# Tuning a minibinder against a DUF1841 family protein

A single tryptophan stands out in the largely helical binding site of this bacterial DUF1841 family protein, among leucines, histidines and glutamates. The binder is an 88-residue, three-helix miniprotein. Every structure and binding outcome here is computed, and none comes from an experiment.

Target sequence: MHYDPFEVPDPKSWLALDEQERLDLTRDYHRRARIRVPNGAEELHALFHTVVETQIALGDATPAQRTAKRLMDEGLDRHEAIHAIGSVLAEHIHDLMTKPHPSGNRNPAYFAALENLTAESWRQSG

Starting binder: RSRLEKVLEEILELLKHGAEGSSSYGERFEFIEADAEDDPFLQAIGLLIRFVMRKIKKTGDKEEKDKLIKALSRLEEIYNELAEEAKQ

Each step makes a few swaps in the template, the best design so far, and is compared with it. Swaps always refer to binder residues.

## Step 1: L47M/E81R

L47M/E81R is predicted to leave binding about the same. On the binder's second helix, methionine keeps the leucine's contacts with target E19 and L47 and adds L23. On the third helix, position 81 rests against target P102 with either charge. Both positions seem tolerant, and the template stays.

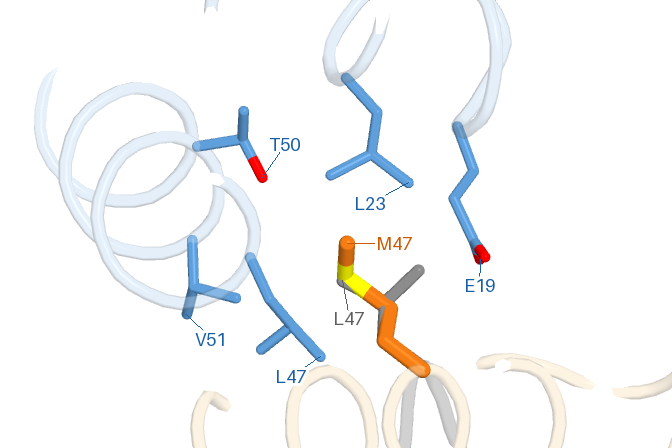
L47M near target E19, L23 and L47, with the old side chain gray, the new one orange and target residues blue. In every panel, a dashed line is a polar contact in that particular model; the description keeps to bonds found in a majority of the models.

## Step 2: F41L/E81T

Predicted binding hardly moves with F41L/E81T. Binder F41, at the start of the second helix, lies against target H92, I93, R106, N107 and Y110. Leucine retains only R106 and N107, and threonine 81 just grazes target P102. Neighboring binder P40 gains target T62, N107 and F111, which may compensate. Neither swap is kept.

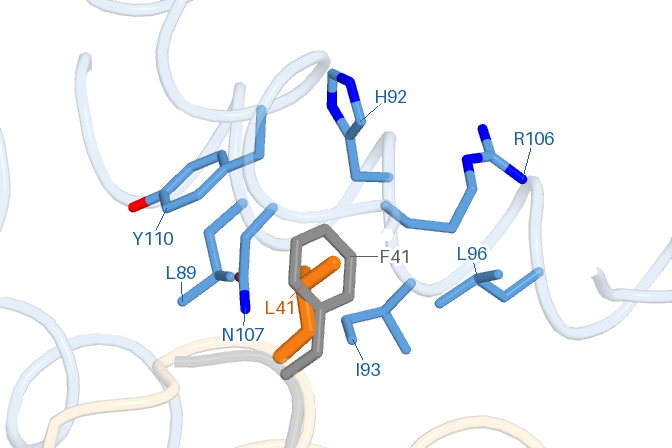
F41L beside target H92, I93, R106, N107 and Y110.

## Step 3: E5S/E9Y/R54A

E5S/E9Y/R54A makes no appreciable difference to predicted binding. On the first helix, position 5 remains peripheral and the tyrosine settles against target P38. Alanine 54 gives up a salt bridge to target E43, and binder R50 loses its own to E19, while binder Q43 gains hydrogen bonds to target E19 and T54. The bridges appear replaceable, and the template stands.

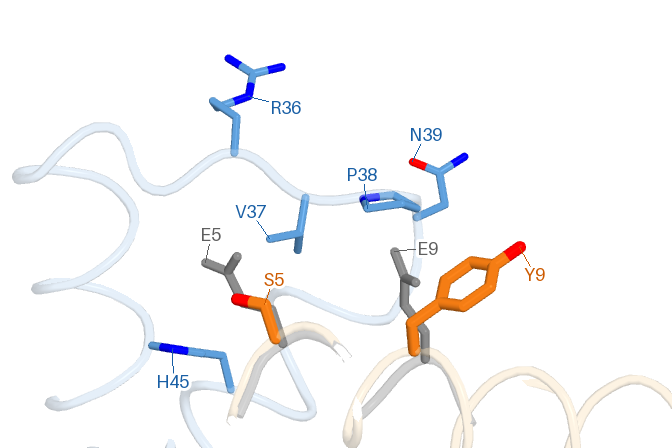
E5S and E9Y near target R36, P38, N39 and H45.

## Step 4: L48F/R50I/R54Q

L48F/R50I/R54Q is predicted to impair binding and is dropped. The new phenylalanine trades target L47 for L44, I93 and M97, while binder I11 loses target F48 and M97. The other swaps remove the salt bridges to target E19 and E43. Since step 3 tolerates losing both bridges, the bulky ring displacing I11 is a plausible cause.

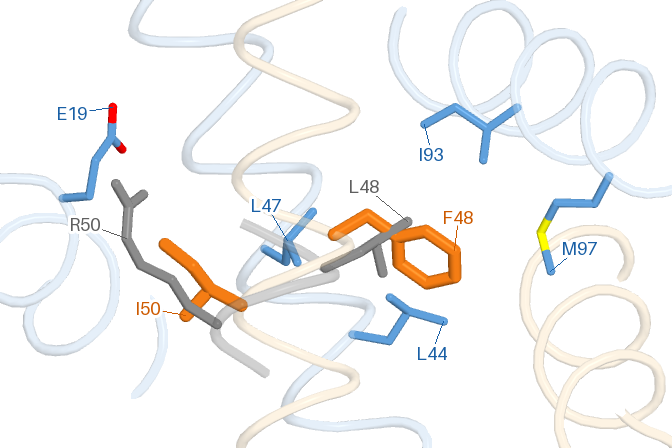
L48F and R50I among target E19, L44, L47, I93 and M97.

## Step 5: L8Q/F41S/R74I

With L8Q/F41S/R74I, binding is predicted to diminish, so the template is retained. Glutamine 8 keeps target L44, H45 and F48 and adds a hydrogen bond to H45, but brings a polar group into greasy surroundings. Serine 41 replaces broad aromatic packing with hydrogen bonds to target H92 and N107. Isoleucine 74 loses a hydrogen bond to the target K99 backbone. The new polar contacts probably fail to repay these costs.

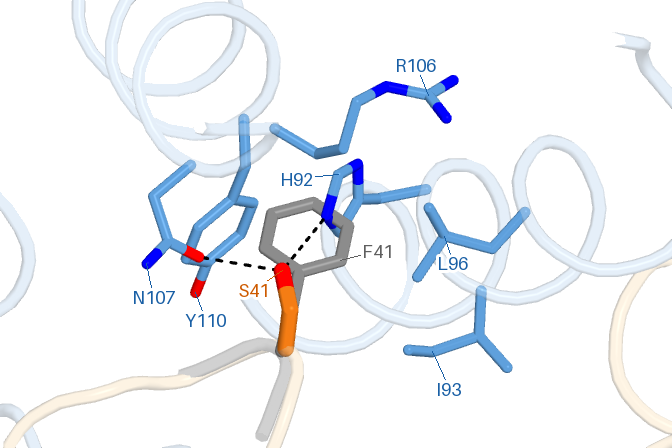
F41S near target H92, I93, N107 and Y110.

## Step 6: R3N/E9A/L12H

R3N/E9A/L12H is predicted to impair binding severely and is discarded. Binder R3 forms a salt bridge with target E91, hydrogen-bonds to S125 and lies against S87 and W122. The short, neutral asparagine keeps only W122 and a hydrogen bond to E91. Histidine 12 bonds to the target N39 backbone but puts a polar ring against A41 and L44. Position 9 remains marginal, so suspicion falls on the other two.

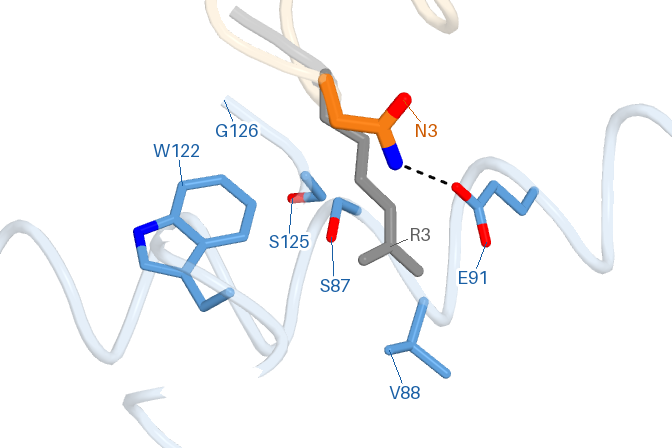
R3N beside target S87, E91, W122 and S125.

## Step 7: R3M/L4V/F41L

R3M/L4V/F41L is predicted to diminish binding sharply, and the template holds. Methionine 3 cannot form the bridge to target E91 and touches only S125. The shorter valine 4 keeps target H83 and S87 but loses H45. Leucine 41 again covers less than phenylalanine, but step 2 tolerates it, which points to the first helix.

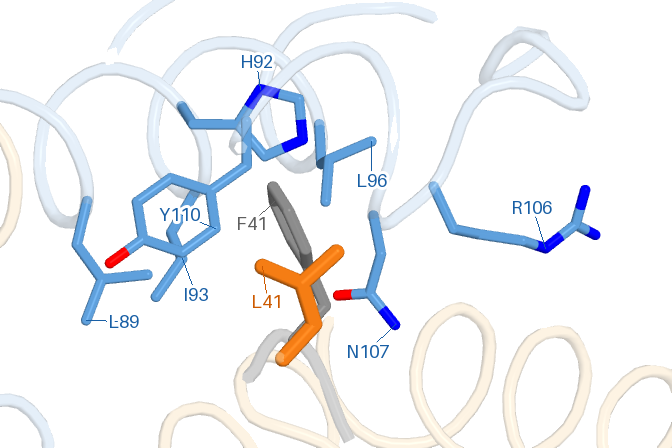
F41L among target H92, I93, R106, N107 and Y110.

## Step 8: E37A/D38K

E37A/D38K is predicted to improve binding and becomes the template. Both swaps lie in the loop before the second helix. Position 37, previously without a steady contact, now hydrogen-bonds through its backbone to target Q55, and lysine 38 lies against target L58, which aspartate only brushed. Binder Q43 gains target E19 and T54, although it also does so in step 3 without benefit. Shedding two negative charges may help the loop settle on this acidic target, but neither swap can be credited alone.

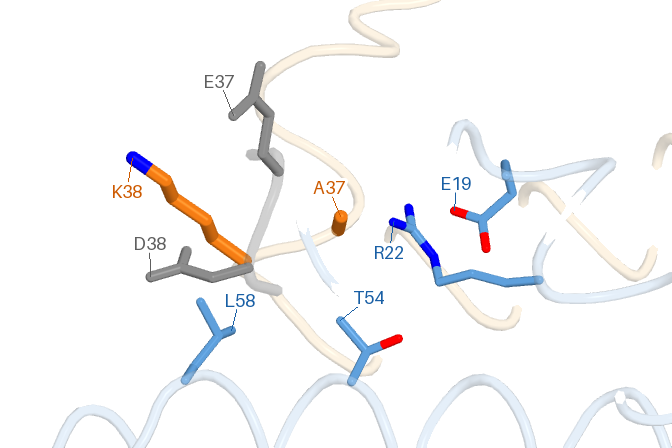
E37A and D38K near target E19, R22, T54 and L58, with the old binder laid onto the new pose.

## Step 9: L4F/S23G/D39E

L4F/S23G/D39E is predicted to boost binding, and all three swaps carry forward. Phenylalanine 4 keeps the leucine's contacts with target H45, H83 and S87 and adds F48 and G86. Target G86 has no side chain, which plausibly leaves room for the ring. Position 23 makes no steady contact and 39 only skims the target, although the backbones of binder K38 and P40 gain hydrogen bonds to target N107 and Q55. Better filling at position 4 is a likely contributor, but the loop may help too.

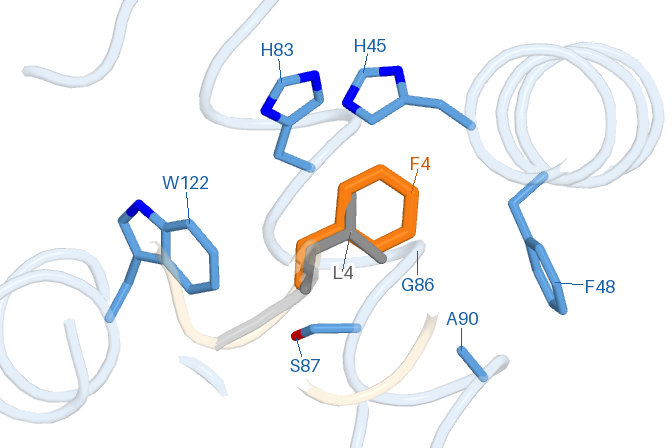
L4F among target H45, F48, H83, G86 and S87.

## Step 10: E5L/L8Q/F41V

E5L/L8Q/F41V is predicted to impair binding and is set aside. Leucine 5 picks up target P38, and glutamine 8 again bonds to H45. Valine 41 retains target H92 and Y110 but loses L89, I93 and R106. As in step 5, a polar residue at 8 accompanies a small one at 41, so either could be responsible.

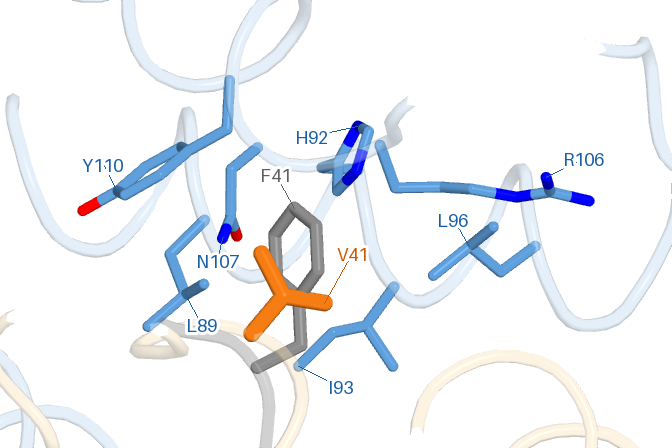
F41V near target L89, H92, I93, R106 and Y110.

## Step 11: A19L/A44T

After A19L/A44T, predicted binding is essentially unchanged, as is the template. Leucine 19 reaches from a loop to target M97, which alanine did not engage. Threonine 44 keeps target I93 and exchanges V51 for F48. The backbone bonds from binder K38 and P40 disappear, perhaps offsetting the added packing.

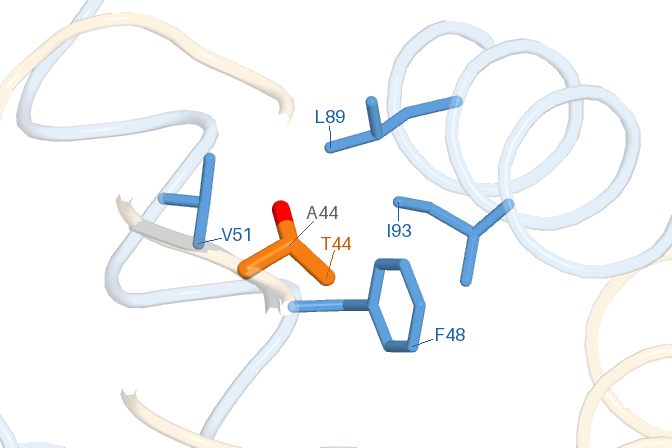
A44T beside target F48, V51 and I93.

## Step 12: R3K/A44T/E81I

R3K/A44T/E81I is predicted to bind much like the template and is not adopted. Lysine 3 loses target S87 and W122 but preserves the salt bridge to E91. Threonine 44 behaves as before, and isoleucine 81 touches target P102. Set beside steps 6 and 7, this suggests that positive charge is what matters at position 3.

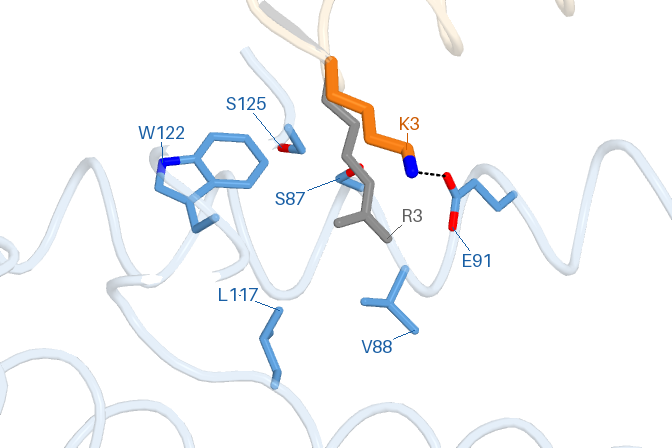
R3K near target S87, E91, W122 and S125.

## Step 13: E10A/L12F/R54H

E10A/L12F/R54H has little predicted effect on binding. Position 10 only skims target H94 either way. Phenylalanine 12 keeps target G40 and L44 but loses N39 and A41, so its bulk buys no coverage. Histidine 54 removes a positive charge close to target R27, with no evident net reward. The template remains.

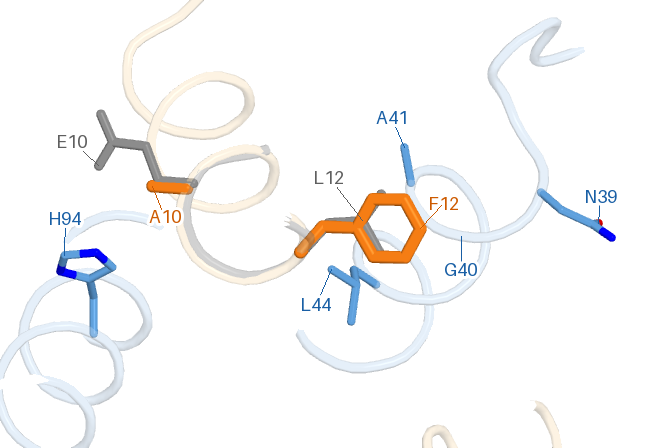
L12F and E10A near target N39, G40, A41, L44 and H94.

## Step 14: I11K/K38R

Binding is predicted to diminish drastically with I11K/K38R, which is rejected. Binder I11 sits against target F48, A90 and H94, whereas lysine leaves the first two and lies along E91 and H94. The pose shifts, and binder R3 loses its bridge to target E91. Arginine 38 conserves both charge and the backbone bond to target N107, so a charge in the nonpolar seat at 11 is the likelier culprit.

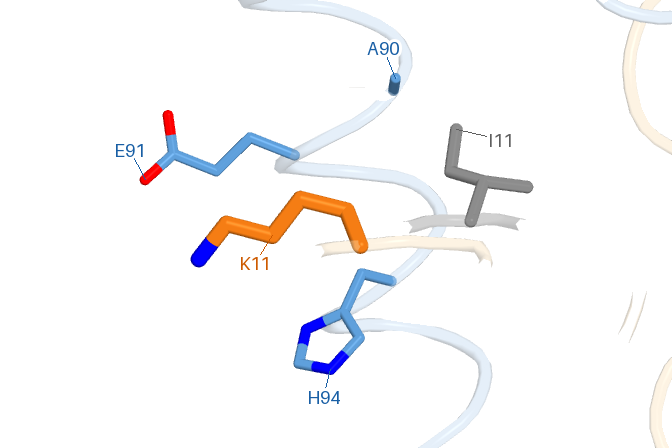
I11K near target A90, E91 and H94, with the old binder laid onto the new pose.

## Step 15: A37Q/F41R

A37Q/F41R is predicted to impair binding, leaving the template in place. Glutamine 37 exchanges contact with target A61 for T54 and hydrogen bonds to R22 and Q55. Arginine 41 keeps target H92 and I93 and bonds to N107, but loses L89, R106 and Y110. A flexible, charged chain seems a poor substitute for the ring, though position 37 may share the blame.

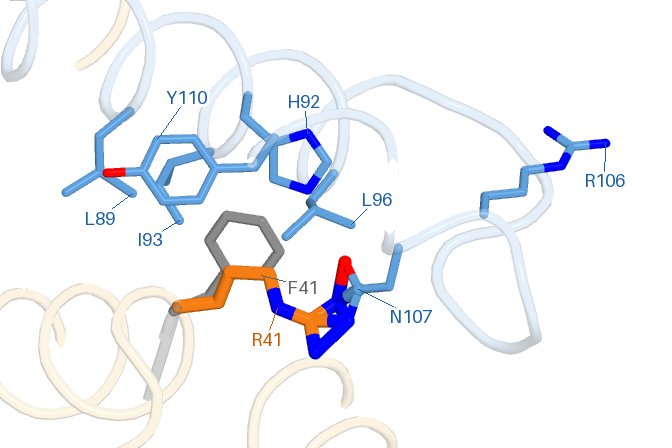
F41R among target L89, H92, I93, N107 and Y110.

## Step 16: F41N/E85L

F41N/E85L is predicted to diminish binding and goes no further. Asparagine 41 bonds to target H92 and N107, but of the ring's packing partners it keeps only I93. On the third helix, leucine 85 trades a salt bridge with target R106 for contact with G104 and N105. Both swaps thus abandon R106, and their costs cannot be separated.

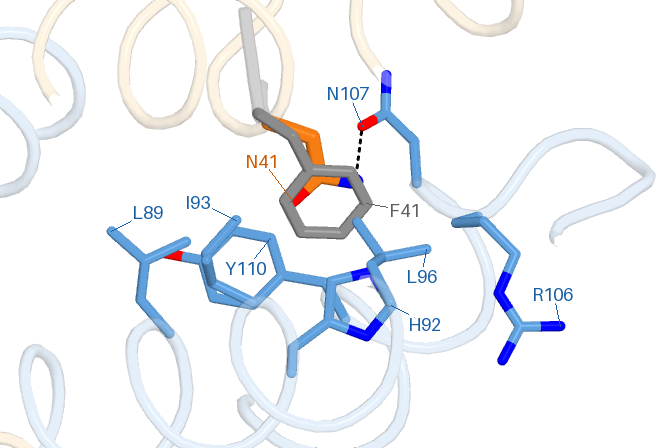
F41N beside target H92, I93, R106 and N107.

## Step 17: V7I/L15I/F51L

V7I/L15I/F51L is predicted to leave binding roughly level. Isoleucine 7 adds target H94 to A90 and E91, while isoleucine 15 nearly loses M97. Leucine 51 covers target E43 and L44 as phenylalanine did. These positions seem to accept modest changes in nonpolar shape, and the template is unchanged.

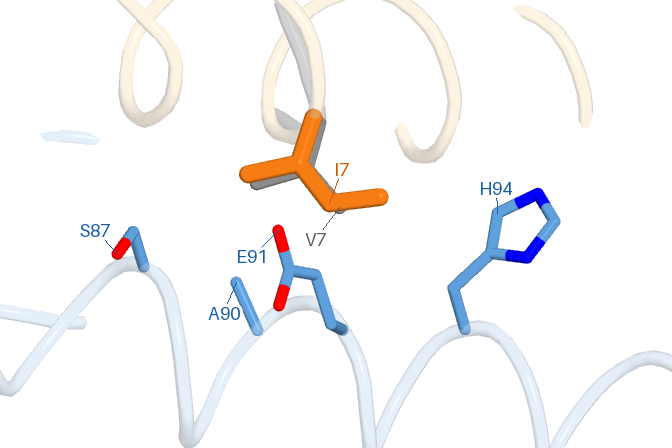
V7I near target A90, E91 and H94.

## Step 18: F4T/Q43H

F4T/Q43H is predicted to impair binding greatly and is not kept. Threonine 4 bonds to the target H83 backbone and touches S87, but vacates H45, F48 and G86. Histidine 43 keeps a hydrogen bond to target E19 while losing V51 and T54. The emptied space at position 4 fits steps 7 and 9, although the second swap may add to the loss.

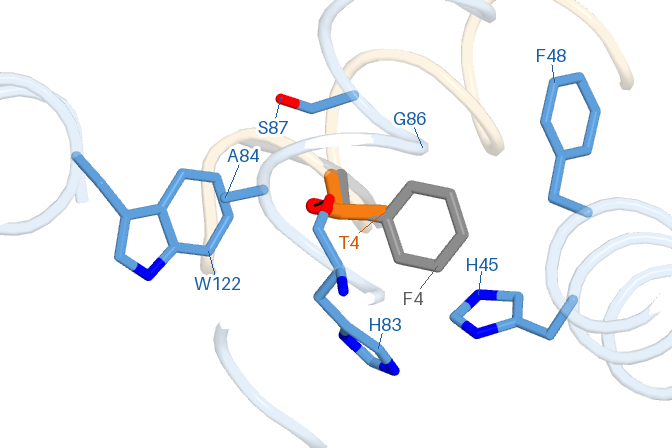
F4T among target H45, F48, H83, G86 and S87.

## What this target wants from a binder

The best design comes from step 9 and carries L4F/S23G/E37A/D38K/D39E. It is predicted to bind far better than the starting design, with a confidently modelled interface.

Final binder: RSRFEKVLEEILELLKHGAEGSGSYGERFEFIEADAAKEPFLQAIGLLIRFVMRKIKKTGDKEEKDKLIKALSRLEEIYNELAEEAKQ

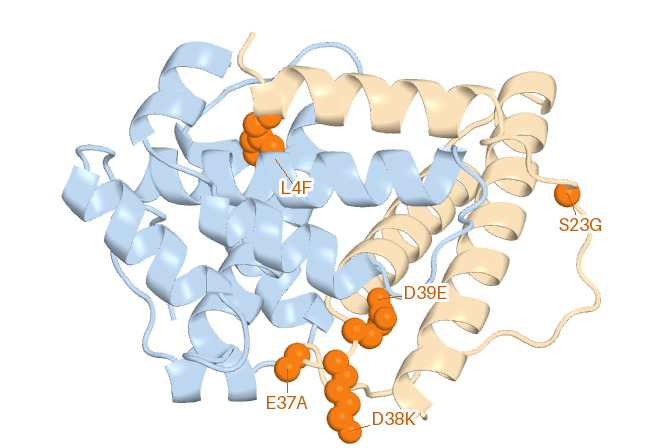
The final complex, with the target pale blue, the binder pale orange and side chains that differ from the start as orange spheres.

Because swaps come in groups, these preferences are inferences. On the binder's first helix, the predictions favor arginine or lysine at 3 to pair with target E91, and phenylalanine at 4 to fill the space by target H45, F48 and G86. They also favor nonpolar side chains at 7, 8, 11 and 12, along target L44, F48 and A90.

In the binder's loop, the preferred pair is alanine 37 and lysine 38 in place of two acids. On the second helix, the predictions favor a large hydrophobic residue at 41 against target H92, I93 and Y110, with phenylalanine covering most and leucine sometimes tolerated. Glutamine 43, bonded to target E19 and T54, and leucine 48 are worth keeping, while positions 54 and 81 appear permissive.

Avoid a neutral residue at 3, a small one at 4, a charge at 11, and small or polar residues at 41. Against this target, a new hydrogen bond repeatedly fails to make up for lost packing in the predictions.